Interviewer: The site on this bacterial GNAT family N-acetyltransferase mixes charged side chains, hydrophobic ones and exposed loop backbone. How can a nanobody cover such a surface and make up for the water it displaces?

The target sequence is: MREGPPQEEQAAADAPALETRVDQRLCYSLSFFARGELVGRAQLHFHDQRTVDIVDLFVVPERRGRGLGKAILRHCLTVARTLGARVVTAHTAPANRPAYRLFLSLGFRPCQEEHHLELDLDRI

The starting nanobody is: EVQLVESGGGVVQPGGSLRLSCVASRITIRGSVMAWYRQTPGNQRDWLATIFTDGDTYYADSVKGRFTVSRDNAKNTVYLQMNSLRPEDTALYYCRDFDDGYWGQGTLVTVSS

Computed backbone of the complex, before any changes:
């Protein structure tokens, strides 16, 4: 614990010494293009250096049902691995069966919490 | 109140087979995504398999090729066929309604070497 010299906020001997710790968390936005046209989006939200949450995975409606969502998710996983992640998490509502099926198809495991899925990148 | 009742657990030798059943009441599984989990003491429940309403299935790597999940909507029942059982498959096995998150009470499988 650092005992600092008197400053404007610490001018009196009775003032408590404060320590500030600042943490940053990275958020990456991914846009996916085929032949120059946007086909999908996703975000990667790092909770720490090893754990990333996939958020807002999106495939443009006219491209759905053609395997593009799986390809986009694979690219997300490749980017996550390259950025140092070991665990990837995702959350999906129970009614969102296409998303649930998509995550399972790439090896995500449903957790005990029903909305939470995770993938250990070292096991694929 | 929804109930999921697992049965078919028991003691079996390594290499043996068991078929687990999960009978649902007060829901119709025809429209439900159903899953199997297992739990060892002191650990969280581990996901094993999911079966969709169209019959499509997904498995954890640890059981792929050995376990088969199936459904019989007329009997409101989900099955887990377990083949080539190993001592590490010893656990309490749970059925789950993924859509609403209901759990059964579990059925014990013991694989004794």
């Amino acid at each position: 614990m650092r005992e600092g010299p008197p400053q404007e906020e610490q001018a009196a001997a009775d003032a408590p010494a404060l320590e500030t710790r600042v943490d940053q968390r990275l958020c990456y936005s991914l846009s996916f293009f085929a032949r120059g046209e946007l086909v999908g989006r996703a975000q990667l939200h790092f909770h720490d250096q090893r754990t990333v949450d996939i958020v807002d995975l999106f495939v443009v409606p006219e491209r759905r049902g053609r395997g593009l969502g799986k390809a986009i998710l694979r690219h997300c996983l490749t980017v996550a691995r390259t950025l140092g992640a070991r665990v990837v998490t995702a959350h999906t509502a129970p009614a969102n069966r296409p998303a649930y099926r998509l995550f399972l198809s790439l090896g995500f495991r449903p957790c005990q919490e029903e909305h939470h899925l995770e993938l250990d990148l070292d096991r694929i | 109140e929804v109930q999921l009742v697992e049965s078919g657990g028991g003691v079996v030798q390594p290499g043996g087979s068991l078929r687990l059943s999960c009978v649902a009441s007060r829901i119709t599984i025809r429209g439900s995504v159903m899953a199997w989990y297992r739990q060892t003491p002191g650990n969280q429940r581990d996901w094993l398999a999911t079966i969709f309403t169209d019959g499509d299935t997904y498995y954890a790597d640890s059981v792929k090729g050995r376990f088969t999940v199936s459904r019989d909507n007329a009997k409101n029942t989900v099955y887990l066929q377990m083949n080539s059982l190993r001592p590490e498959d010893t656990a309490l096995y749970y059925c789950r309604d993924f859509d609403d998150g209901y759990w059964g009470q579990g059925t014990l499988v013991t694989v004794s070497s």

Designer: It needs both a matching shape and partners for the polar groups it buries, and the starting design has no reliable placement on the target. Every structure and outcome here comes from prediction, with no binding measured. Numbering runs sequentially along each chain, not by an antibody scheme.

Interviewer: What happens with F98Y/D99W, in the binder's CDR3?

Designer: That candidate is computed to be unfavorable. It adds a hydroxyl to one ring and replaces an acid with a bulky indole. Neither it nor the start settles into a dependable position, so contacts cannot explain the difference. The starting design stays.

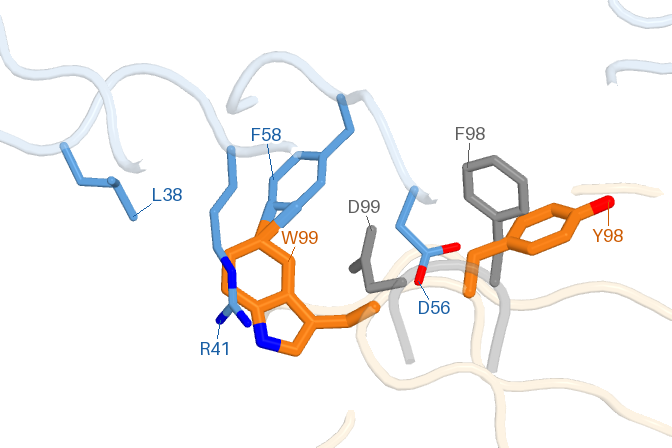
F98Y/D99W, with the old binder laid onto the new pose, old side chains in gray, new ones in orange, and target L38, R41, D56 and F58 in blue. Here and below, any dashes link polar atoms that lie close in one sampled model; a bond that most other predictions lack is treated as absent in the text.

Interviewer: And D54E, in CDR2?

Designer: It brings a large predicted gain and becomes the best design so far. The nanobody now has a well-defined position, with its E54 forming a salt bridge to target R101. Glutamate has the same charge as aspartate but is one methylene longer, so the extra reach probably lets it meet this helical arginine.

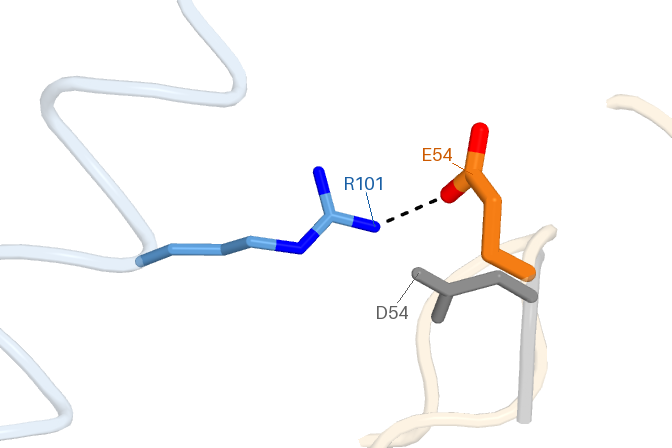
D54E with target R101.

Interviewer: What about D56N, in the same loop?

Designer: This candidate is expected to be a much weaker binder and is set aside. Binder D56 lies against target R101 and makes a second salt bridge to it; with asparagine, the placement becomes uncertain. Since the amide is about the same size but neutral, the charge is likely what matters.

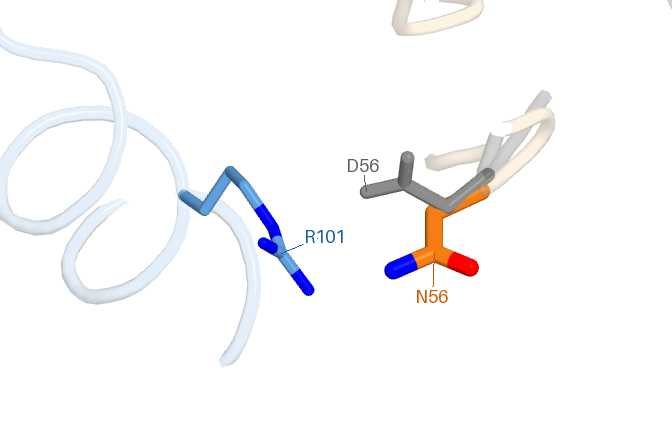
D56N with target R101.

Interviewer: How does S32K/F98R fare, with positive charges in CDR1 and CDR3?

Designer: The pair is computed to be favorable, and joins E54 in the best design so far. Binder S32 has no lasting contact, and K32 only grazes target R97. Binder F98 rests against target P94, Y100 and P110, whereas R98 keeps the P94 contact and hydrogen-bonds to Y100. Meanwhile, binder D56 and Y58 stop packing against target R101. Arginine's long stem and polar tip may suit this mixed patch, but neither swap can be credited alone.

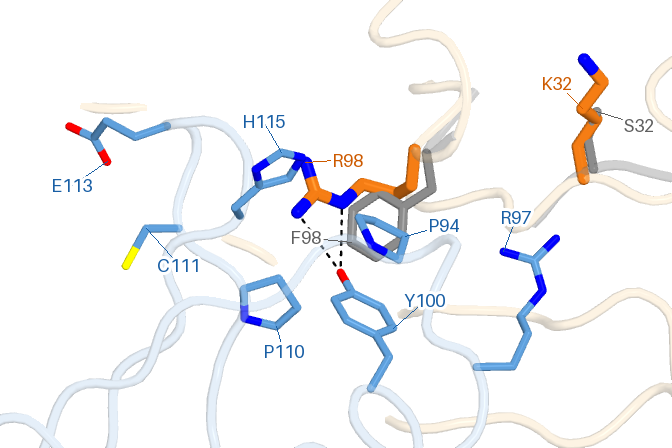
S32K/F98R with target P94, R97, Y100, P110 and nearby loop residues.

Interviewer: What comes of T50S/D56N, both in CDR2?

Designer: A large predicted loss, so neither is kept. Binder T50 normally touches target L104, and binder D56 pairs with target R101. Without the threonine's methyl and the aspartate's charge, the nanobody cannot be placed reliably. D56N is very damaging alone and could account for this, leaving the effect of T50S unknown.

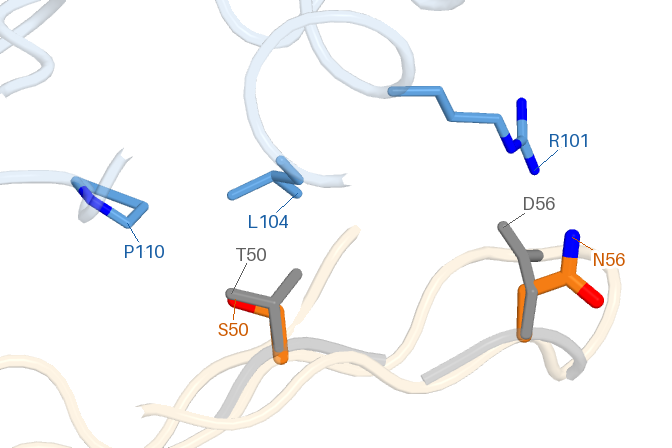
T50S/D56N laid onto the earlier design's pose, with target R101, L104 and P110.

Interviewer: Suppose CDR1 takes an acid, with G31D?

Designer: The swap is computed to be about neutral, and glycine stays. Either residue makes a backbone hydrogen bond to target R97, and the new carboxylate finds no salt bridge. Binder Y58 regains contact with target R101, without evident benefit.

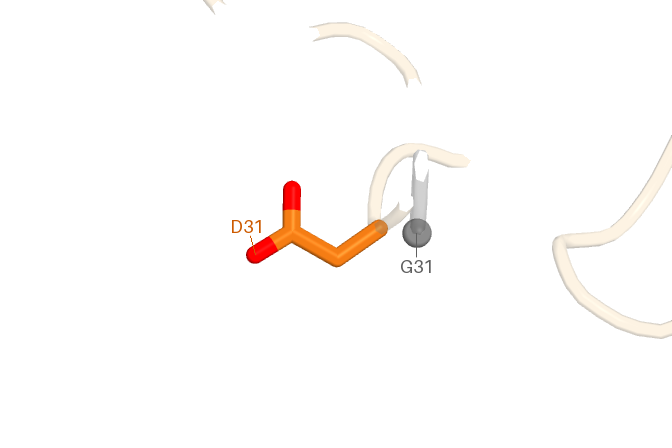
G31D, with no target residue near enough to be drawn.

Interviewer: And G101N, in the binder's CDR3?

Designer: There is essentially no predicted change, so it is not adopted. Asparagine rests against target E114, which glycine only brushes. Binder V33 and Y58 gain contacts with target Y100 and R101 respectively, and binder R98 moves its hydrogen bond from target Y100 to the backbone of P94. But binder Q44 loses its hydrogen bond to target E113, and binder F52 leaves target R97. These exchanges may simply cancel.

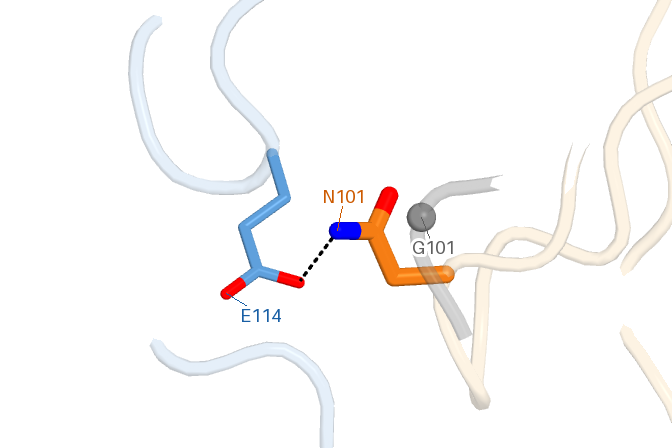
G101N with target E114.

Interviewer: What if both glycines become rings, in G31H/G101Y?

Designer: That is expected to be a weaker binder, and both glycines remain. Binder H31 keeps the backbone hydrogen bond to target R97. Binder Y101 goes beyond glycine's light touch, lying against target E114 and H115 and hydrogen-bonding to the latter, while binder Y58 picks up target R101. These added contacts do not explain the loss.

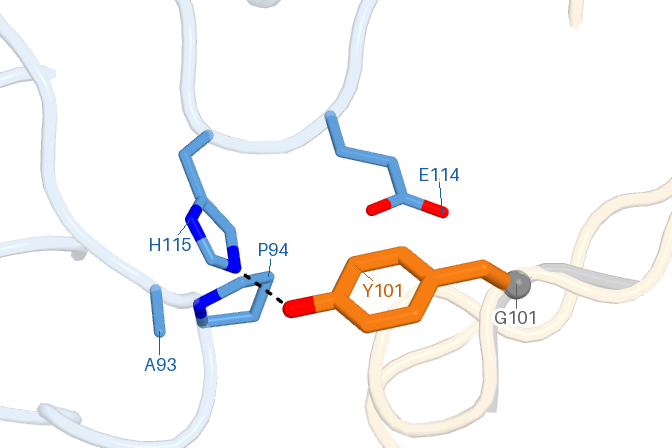
G101Y with target A93, P94, E114 and H115.

Interviewer: How about F52M/Y58V, in CDR2?

Designer: It is computed to be strongly unfavorable and is dropped. Binder F52 spans target R97, Y100, R101 and L104, while binder Y58 covers target L104 and S105. With the swaps, no dependable arrangement emerges. Flexible methionine and short valine probably cannot replace two broad rings along this helix, though their separate effects are unresolved.

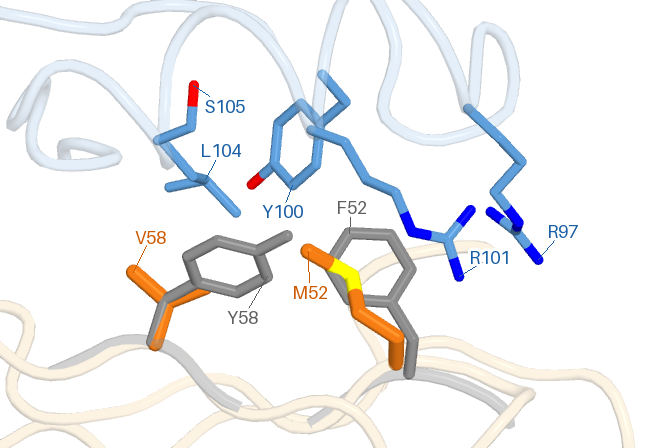
F52M/Y58V laid onto the earlier design's pose, with target R97, Y100, R101, L104 and S105.

Interviewer: What does V33Y/T50F do, across CDR1 and CDR2?

Designer: It gives a large predicted loss, so the smaller residues stay. Binder V33 sits against target R97, and binder T50 against target L104. With aromatics at both positions, the nanobody's placement is uncertain. A plausible reading is that at least one ring crowds the helix where a compact, branched side chain fits.

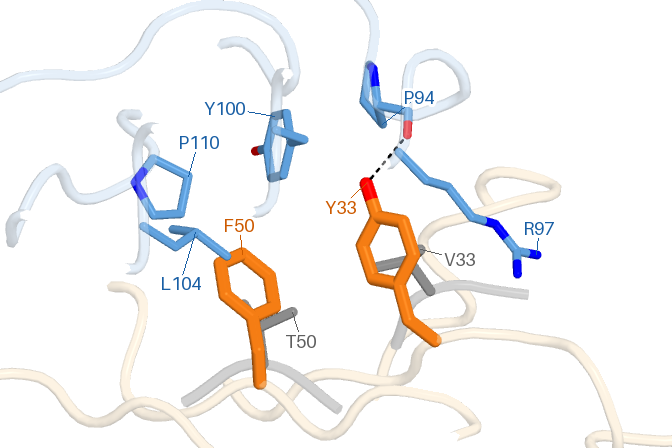
V33Y/T50F with target P94, R97, Y100, L104 and P110.

Interviewer: And replacing two CDR3 arginines, with R96G/R98Y?

Designer: The combination is computed to be unfavorable and is not kept. Binder R96 hydrogen-bonds to the backbone of target Q112, while glycine makes no stable contact. Binder Y98 trades arginine's contacts for packing against target A95, Y100, E114 and H115 and a hydrogen bond to the N96 backbone. Binder T50 also engages target Y100, but framework Q44 loses its bond to target E113, and framework R45 lets go of target Q112. The loosened hold on that loop may outweigh the additions.

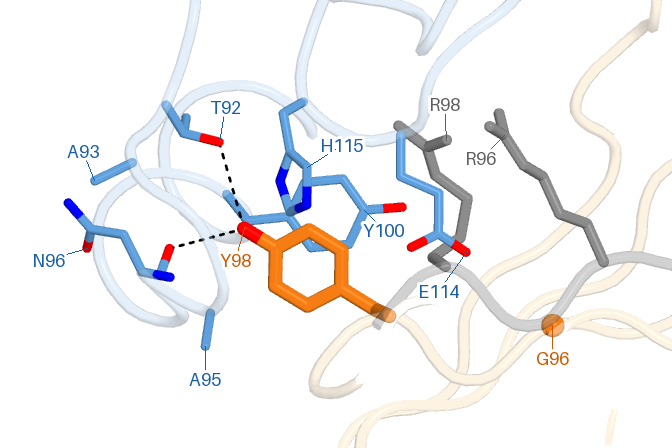
R96G/R98Y with target residues including A95, N96, Y100, E114 and H115.

Interviewer: What is the outcome for F52L/Y58E?

Designer: A much weaker binder is expected, and the best design so far stands. The two rings covering the target helix from R97 to S105 are gone, and so is any clear placement. Leucine is hydrophobic but lacks a flat face, and glutamate would bring charge beside target L104. Either could contribute.

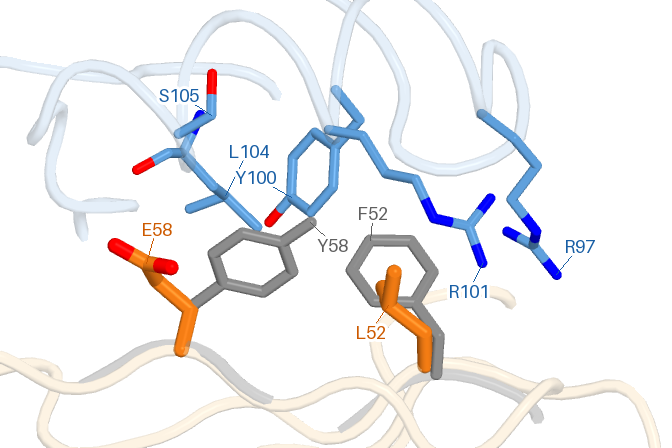
F52L/Y58E laid onto the earlier design's pose, with target R97, Y100, R101, L104 and S105.

Interviewer: What about R96S, in CDR3?

Designer: This is a predicted gain, making it the best design so far. Serine has no persistent target contact, so arginine's hydrogen bond to the target Q112 backbone disappears. However, binder R98 gives up its bond to target Y100 and bonds to the backbone of both C111 and Q112. Binder Y37 gains packing against target C111, although binder Q44 loses its bond to target E113. The benefit seems indirect: removing a bulky, like-charged neighbor may let R98 reach the loop.

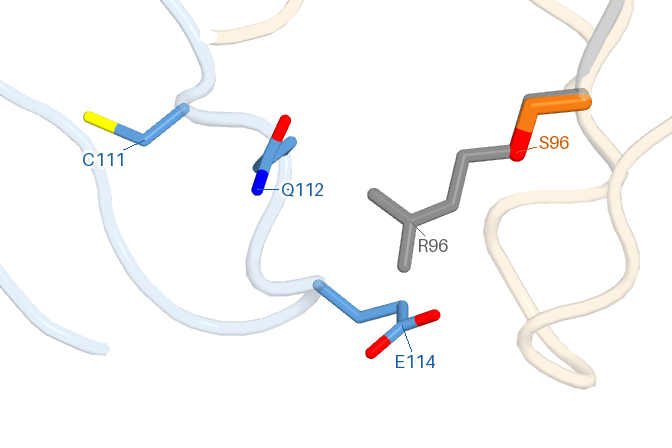
R96S with target C111, Q112 and E114.

Interviewer: From there, how does D56W/R98V do?

Designer: It is computed to be highly unfavorable and is discarded. Tryptophan cannot reproduce the salt bridge from binder D56 to target R101. Valine lacks the reach of binder R98, which lies along target P94 and E114, and its side chain cannot hydrogen-bond to the loop backbone. The candidate has no trustworthy placement, perhaps because two anchors go at once.

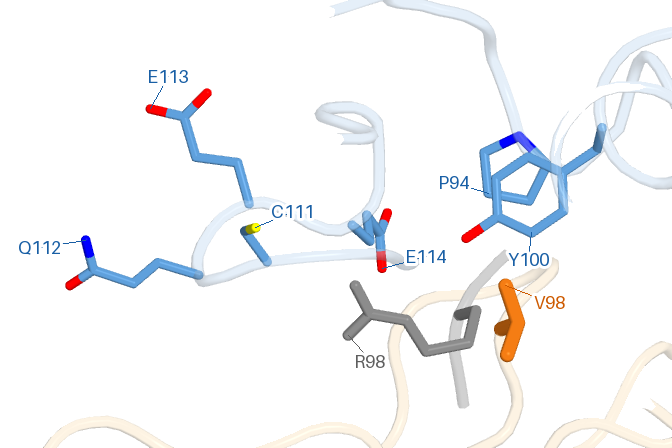
R98V with target P94, Y100 and C111 through E114.

Interviewer: And two tyrosines, G31Y/R98Y?

Designer: The result is a predicted loss, so neither carries forward. Binder Y31 retains the backbone bond to target R97. Binder Y98 touches target A95 through R97, Y100, E114 and H115, and bonds to the backbone of N96 instead of C111 and Q112. Binder V33 and T50 gain contacts with target Y100, but binder Y37 loses its hold on target P110 and C111. As with R96G/R98Y, extra packing comes with fewer bonds to this loop, which may be the cost.

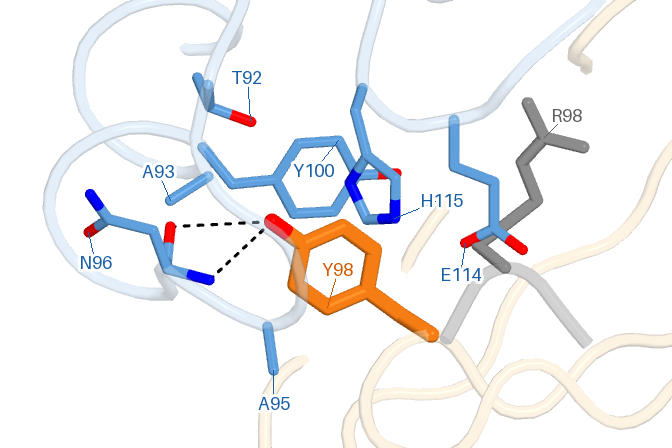
R98Y with target residues including A95, N96, Y100, E114 and H115.

Interviewer: What does Y58E do alone?

Designer: It is expected to make a far weaker binder, so tyrosine stays. Glutamate still touches target L104 but no longer S105. Binder Y37, Q44 and F52 also lose packing against target C111, Q112 and R97 respectively. A carboxylate is probably a poor cover for leucine, and this swap could explain much of the F52L/Y58E result.

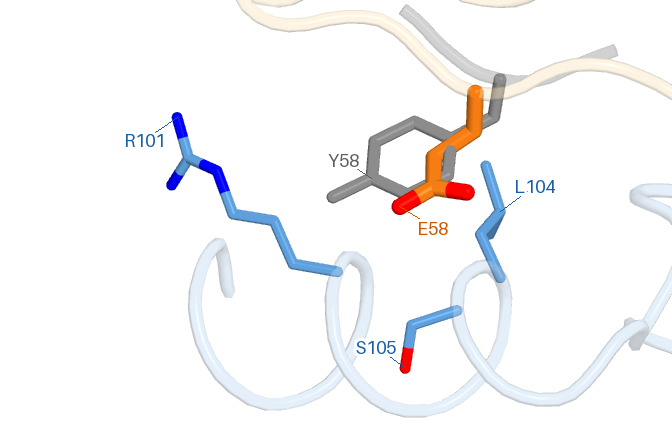
Y58E with target R101, L104 and S105.

Interviewer: And G31M, in CDR1?

Designer: Predicted binding is about the same, and glycine is retained. Methionine makes the same backbone hydrogen bond to target R97, as does every residue tried here, which suggests the side chain has little part in that contact.

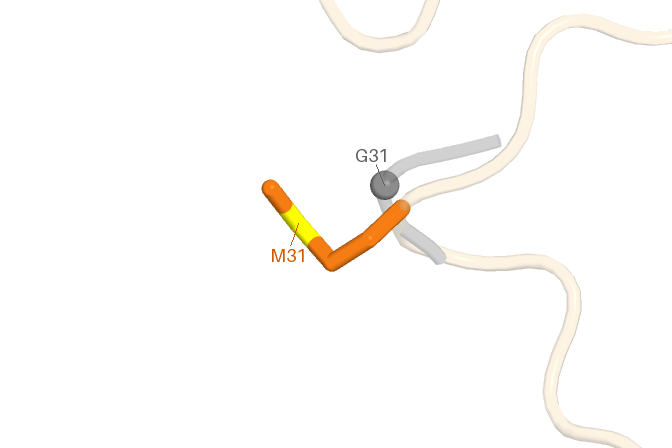
G31M, with no target residue close enough to be shown.

Interviewer: Which design comes out best overall?

Designer: The one carrying S32K/D54E/R96S/F98R. It is expected to be a much stronger binder than the start, and its interface is predicted with confidence.

Its sequence is: EVQLVESGGGVVQPGGSLRLSCVASRITIRGKVMAWYRQTPGNQRDWLATIFTEGDTYYADSVKGRFTVSRDNAKNTVYLQMNSLRPEDTALYYCSDRDDGYWGQGTLVTVSS

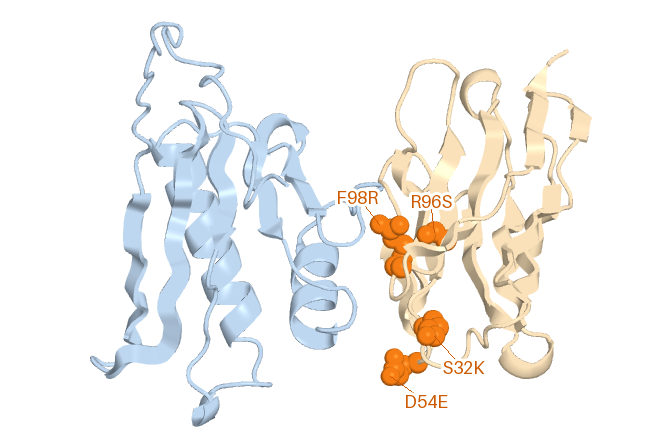
The whole final complex, with the target in pale blue, the binder in pale orange and the side chains of S32K/D54E/R96S/F98R as orange spheres.

Interviewer: So what does this target want from a binder?

Designer: The predictions favor acids facing its arginines, above all binder E54 and D56 at target R101, where length appears to matter at 54 and charge at 56. Binder D99, D46 and D61 also pair with target R97, R109 and R123 respectively, though none is examined alone. Along the helix around target L104, the favored binder has aromatics at 52 and 58, with compact residues at 33 and 50.

At the target loop from P110 to Q112, the predictions favor hydrogen bonds, largely to backbone. Binder R98 and framework Y37 and R45 supply them, with a small serine at binder position 96, while framework Q44, W47 and W103 add packing.

They argue against neutralizing binder D56, putting an acid at 58, removing both CDR2 rings at 52 and 58, or enlarging 33 and 50 together. The side chains tried at binder positions 31 and 101 bring no predicted gain, and extra packing is disfavored in the candidates where it comes at the expense of hydrogen bonds to the target loop.